Interviewer: The target is a YARHG domain-containing protein from Alphaproteobacteria: MRRLLLALLLALPLPALADDGCHDLWFTRNLIMDRAGYCFGSTLGQAAFDNRGCIGKSVSLGAAEQRLVAHIRALEQSHGCRVNTGQTWLDLDDVFWRRQLWVLPVRDEFESACLGWLGPVIALRAGPGHGTAQIGQILPGDTVGYAHIPVDGWTYVTAHAPDWQVKSGGWLDLSIPEQCRDFAG

The starting minibinder is: MRRFTLKRRLLLLLYRFRKMIRRYARRIRERDDDEDDDDLEDMLIRIIAIYQELKELYERVMRR

In silico complex, binder last:
């Protein structure tokens, strides 16, 4: 019955890369392409990125960008990602903040959250370093979502209002003690 | 020990389902008026029902 099904769902591992995880990887890989001037032909690419001023379908990537794209493609393949590029929406709530990032995060297998931040106001930044621009913040009471691979003691996070709308995003300094009312995951 | 693991897993499910609800609701709001996708609306209703059952279970088990 429904309660037995619920108990079974609680006993099973939660998939780290459901639809939103695959859309995360797809968006990150294609944001790299967009920044290099790629002209998107797919419906989803055109909906998610501005083709105005694009230069073509043969774009130059630096060595680090090439490795990141290849790594993300490998993750998409290993998880059997099937993003429908014929649609116009992404299962992502934080695109506004991701577009502001200087350093792009890679979706992790694991997801967790701080349910009710008890610490001070924390700046969220465009990259994994204090020398990068502030683009967001964590406020007391926020839910802070973790879903990305750390870099140099930083990780990309989203901050959610009490009504669960994403209100901020950016790189968080992990040396700051995590103080939470409760923990998801 | 097992109570902490169960609590965190319940809270993770609640967190993920709540985000899923928000995303499905957004898709329904932003769809083309000519798109009649009863499956999308039915899926949202099912996701909300699961979320509410999980929330009730959490409240019974963890607050008592």
């Amino acid at each position: 019955m429904r309660r037995l099904l619920l108990a079974l769902l609680l006993a099973l591992p939660l998939p780290a890369l459901a639809d939103d995880g695959c859309h995360d990887l797809w968006f990150t890989r294609n944001l790299i392409m967009d920044r290099a001037g790629y002209c998107f032909g797919s419906t989803l690419g055109q909906a998610a990125f501005d083709n105005r001023g694009c230069i073509g379908k043969s774009v130059s990537l630096g060595a680090a960008e090439q490795r990141l794209v290849a790594h993300i493609r490998a993750l998409e393949q290993s998880h059997g990602c099937r993003v429908n590029t014929g649609q116009t929406w992404l299962d992502l709530d934080d695109v506004f903040w991701r577009r502001q990032l200087w350093v792009l995060p890679v979706r992790d297998e694991f997801e967790s959250a701080c349910l009710g931040w008890l610490g001070p106001v924390i700046a969220l930044r465009a990259g994994p370093g204090h020398g990068t621009a502030q683009i967001g913040q964590i406020l007391p009471g926020d839910t802070v979502g973790y879903a990305h691979i750390p870099v140099d003691g930083w990780t990309y996070v989203t901050a959610h209002a009490p009504d669960w709308q994403v209100k901020s995003g950016g790189w968080l300094d992990l040396s700051i003690p995590e103080q939470c009312r409760d923990f998801a995951g | 020990m097992r109570r902490f693991t169960l609590k965190r897993r319940l809270l993770l499910l609640l967190y993920r389902f709540r985000k899923m609800i928000r995303r499905y609701a957004r898709r329904i709001r932003e769809r083309d008026d000519d798109e009649d996708d009863d499956d999308l609306e039915d899926m949202l209703i099912r996701i909300i029902a699961i979320y509410q059952e999980l929330k009730e279970l959490y409240e019974r088990v963890m607050r008592r």

All structures and binding outcomes here are computed, not measured.

Is R26N+R27F predicted to improve on the starting design?

Designer: No, it is a step backward. Binder R26 pairs with target D93 and hydrogen-bonds to the target's L92 backbone, whereas N26 bonds to target Q165. Binder F27 rests on target W89, as R27 does. The binder shifts, and its R22 also loses target D93, so lost charge pairing may contribute.

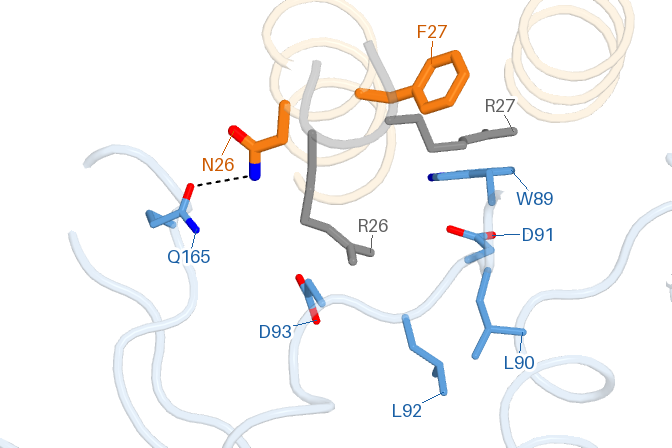
R26N+R27F near target W89, D93 and Q165, with old side chains gray, new ones orange and target residues blue. In every panel, a dashed line is a polar contact in that particular model; only those that persist from model to model count as bonds in the text.

Interviewer: Is R8K+R27K better, worse or a tie?

Designer: Far worse, by prediction. In the current lead, R8 lies against target F183 and G185, and R27 against target W89. Lysine keeps the charge without arginine's flat tip, but the variant cannot be placed reliably, leaving the cause unclear.

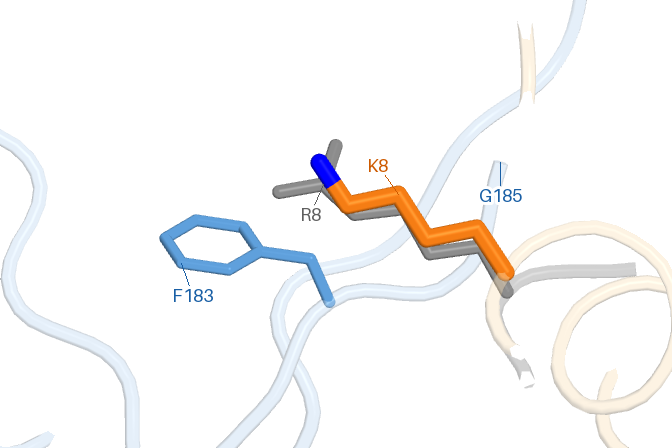
R8K near target F183 and G185.

Interviewer: Does K19R+D39T undermine the current lead?

Designer: Yes, predicted binding suffers. Binder R19 keeps lysine's salt bridge to target E111 and adds target D93, H160 and W164. However, binder R22 loses its bonds to target D93 and W164, suggesting the arginines compete. Binder position 39 has no stable contact either way.

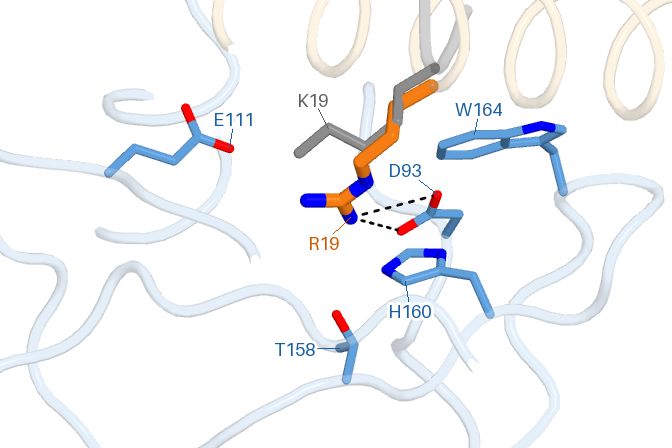
K19R near target D93, E111 and W164.

Interviewer: How does K19R+L54V change engagement?

Designer: It weakens modelled engagement. Binder R19 now pairs with target D20 and E111 but approaches the target's positive R107, and binder R22 loses the same bonds. Binder position 54 goes from grazing target L6 and L10 to grazing target L9.

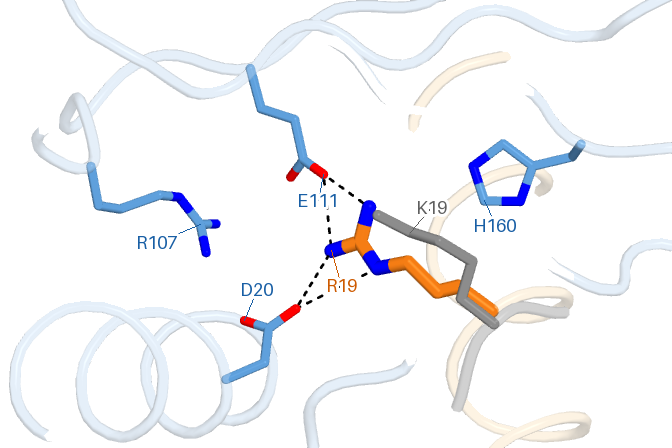
K19R near target D20, R107 and E111.

Interviewer: Would you keep R8W+R18I or drop it?

Designer: Drop it; predicted binding falls sharply. Hydrophobic residues replace arginines that lie against target F183, G185 and W164. No dependable arrangement emerges to show which substitution is responsible.

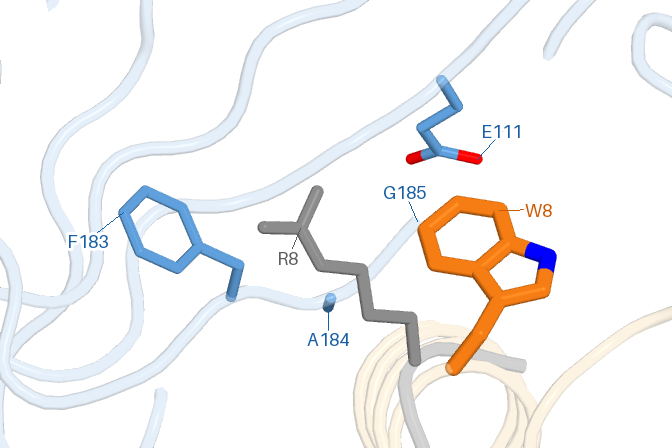
R8W, overlaid on the earlier design's pose, near target F183 and G185.

Interviewer: Does R26V+E53D leave binding intact?

Designer: No, it impairs predicted binding. Valine cannot reproduce binder R26's polar bonds to target L92 and D93, the shorter D53 loses E53's contact with target L6, and the binder moves.

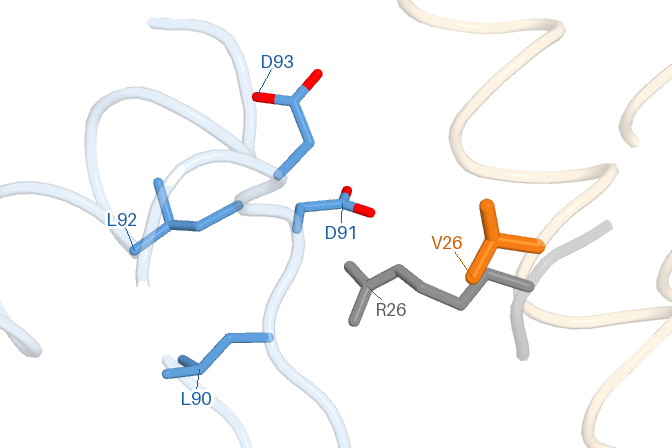
R26V near target L92 and D93.

Interviewer: Is L11A an improvement?

Designer: No, it is predicted to be worse. Binder L11 nestles against target L115, D182 and A184; alanine reaches only A184. Binder Y58 gains a hydrogen bond to target D182, apparently too little to replace the lost hydrophobic packing.

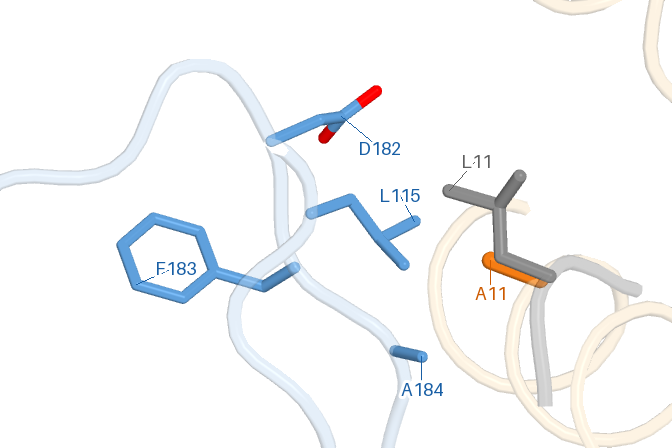
L11A near target L115, D182 and A184.

Interviewer: Better, worse or a tie for L12Y+E53Q?

Designer: Much worse, as computed. In the current lead, L12 sits against target A184 and G185, and E53 against target L6. Tyrosine may be too bulky, but without a reliable placement that remains a guess.

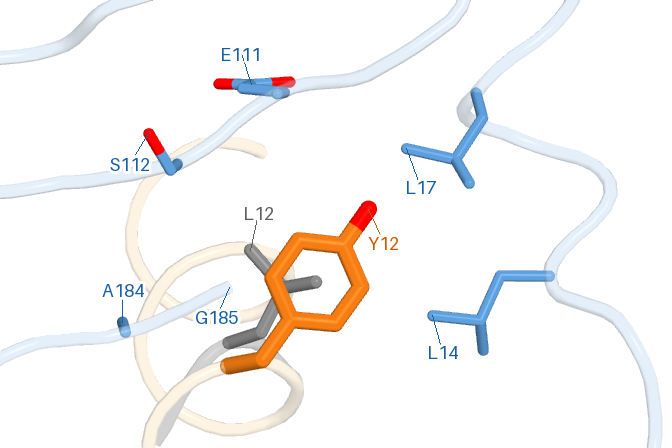
L12Y near target A184 and G185.

Interviewer: Does R8Q+R9K undermine the current lead?

Designer: No, it is predicted to keep pace. Binder Q8 loses arginine's packing but retains the backbone hydrogen bond to target G185. Binder F4 now covers target F183 and G185, perhaps compensating. Binder K9 loses R9's bond to the target's L10 backbone. The starting design remains the current lead.

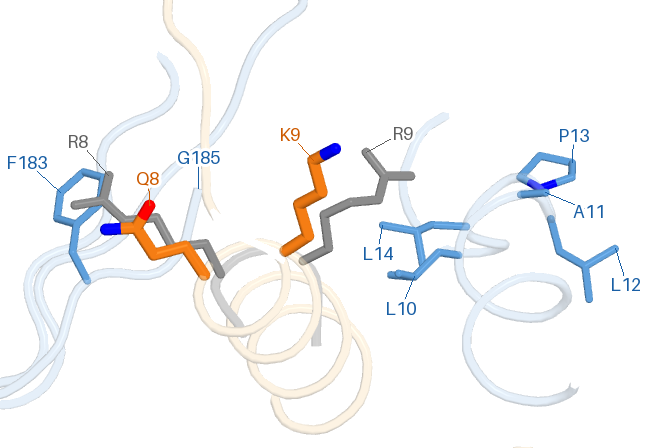
R8Q+R9K near target L10, F183 and G185.

Interviewer: What does L54S do to engagement?

Designer: It weakens predicted engagement. Both residues only brush target L6 and L10, so the contacts don't explain it. Serine might destabilize the binder's second helix.

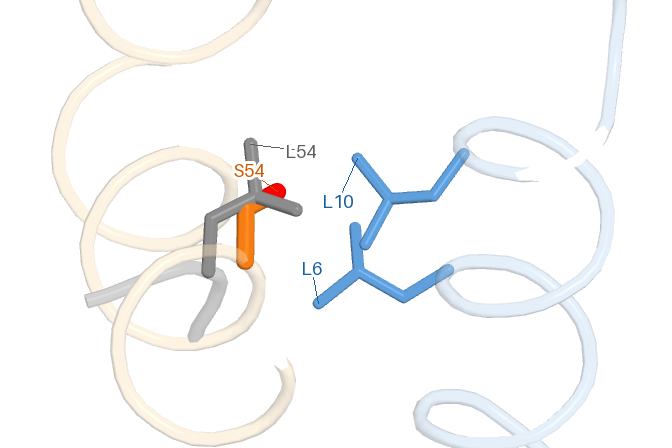
L54S near target L6 and L10.

Interviewer: Keep or drop M20K+L40M?

Designer: Keep it; predicted binding improves, making this the current lead. Neither original residue holds a stable target contact. Now K20 pairs with the target's acidic D91, and M40 lies against the target's aromatic W89. Binder Y24 also meets that tryptophan, and binder R27 bonds to target T88. These gains seem to outweigh the bonds that binder R22 and R26 lose, though neither substitution can be credited alone.

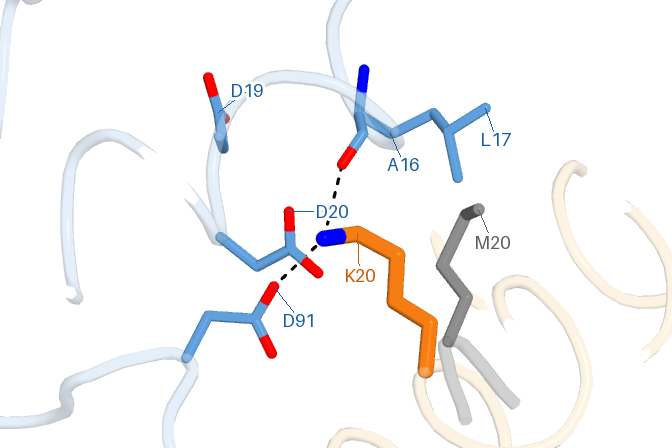
M20K near target D19, D20 and D91.

Interviewer: Does L11V+R22M leave binding intact?

Designer: Yes, predicted binding is essentially untouched, so the current lead stays. The smaller V11 loses target L115, while M22 settles against target W164, which R22 only skims. Binder K20 gains salt bridges to target D19 and D20, so gains and losses may cancel.

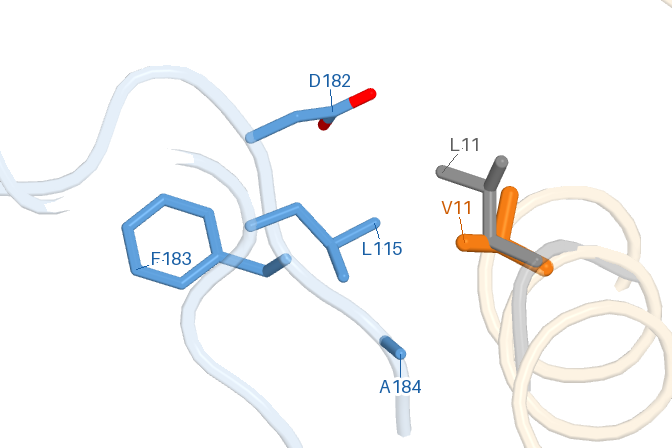
L11V near target L115 and A184.

Interviewer: Does R16S improve on the current lead?

Designer: No, it is a large predicted step backward. Binder R16 pairs with target D20 and E111 and bonds to the target's L17 backbone. Serine hardly reaches E111, and the binder shifts. Arginine's length and charge appear valuable despite the target's nearby R107.

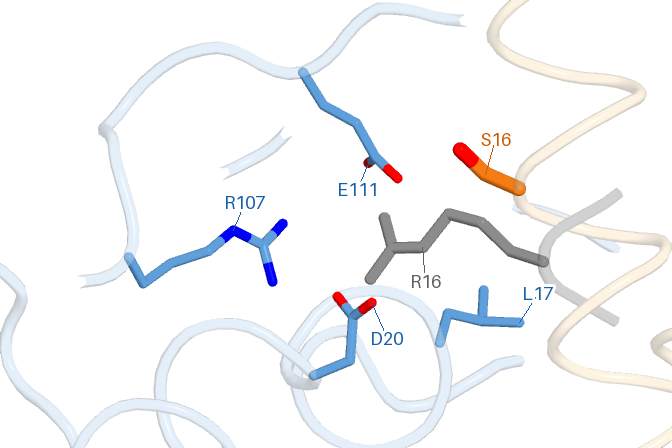
R16S near target D20, R107 and E111.

Interviewer: How would you tag L12M+F17Y: better, worse or tie?

Designer: Worse, by prediction. Binder M12 keeps leucine's contacts and adds target S112, but the more polar Y17 loses F17's hydrophobic contact with target L17. Binder Y15 also comes off target E111. Either loss could matter.

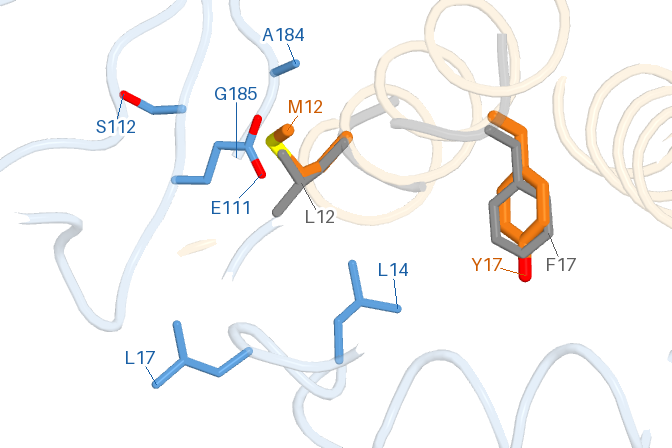
L12M+F17Y near target L17, E111 and S112.

Interviewer: Does L11N+R16E undermine the current lead?

Designer: Yes, predicted binding drops steeply. Binder N11 retains leucine's packing and adds hydrogen bonds to target D182 and F183. Binder E16, however, loses arginine's salt bridges and puts negative charge beside target E111, a likely source of repulsion. The binder shifts, giving up contacts with target T88 and W89.

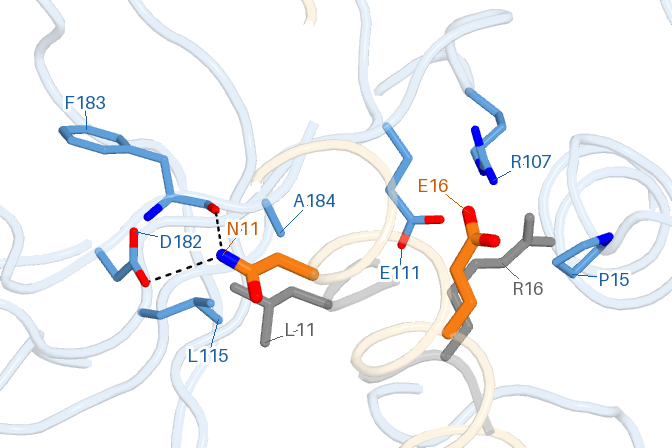
L11N+R16E near target E111, L115 and D182.

Interviewer: How does R26N change engagement?

Designer: It strengthens predicted engagement and is kept. In the current lead, R26 has no stable target partner, while N26 hydrogen-bonds to target Q165. Binder K19, K20 and R22 gain contacts with target W164, D20 and D163, respectively. The first trial included R27F and sacrificed bonds that R26 was then making; either difference could explain the contrast.

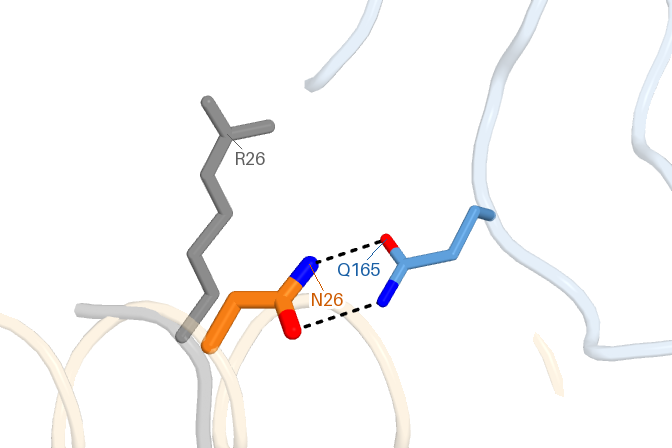
R26N near target Q165.

Interviewer: Which design comes out best?

Designer: The one carrying M20K+R26N+L40M, predicted to bind far better than the start, with a confidently modelled interface: MRRFTLKRRLLLLLYRFRKKIRRYANRIRERDDDEDDDDMEDMLIRIIAIYQELKELYERVMRR

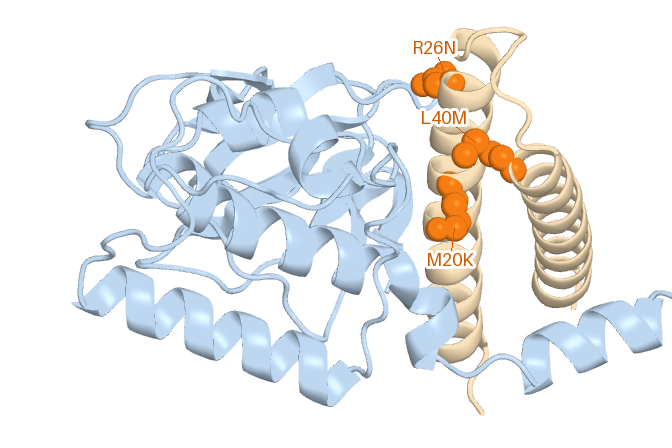
The final complex, with target pale blue, binder pale orange and the M20K+R26N+L40M side chains as orange spheres.

Interviewer: What does this target want from a binder?

Designer: The predictions favor an interface carried mostly by the binder's first helix. Long, positive side chains at binder positions 16, 19, 20 and 23 meet target D20, D91 and E111. Binder leucines 11 and 12 cover the patch around target A184, while binder Y15 and F17 rest on target W164 and L17, respectively. Binder Y24, R27 and M40 gather around target W89, and in that setting a short amide at binder position 26 suits target Q165.

They disfavor shortening binder R16 to serine, trimming L11 to alanine or putting serine at position 54. Charge reversal at binder position 16, arginine at 19 and large aromatics at 8 or 12 also look risky, though each appears only alongside another substitution.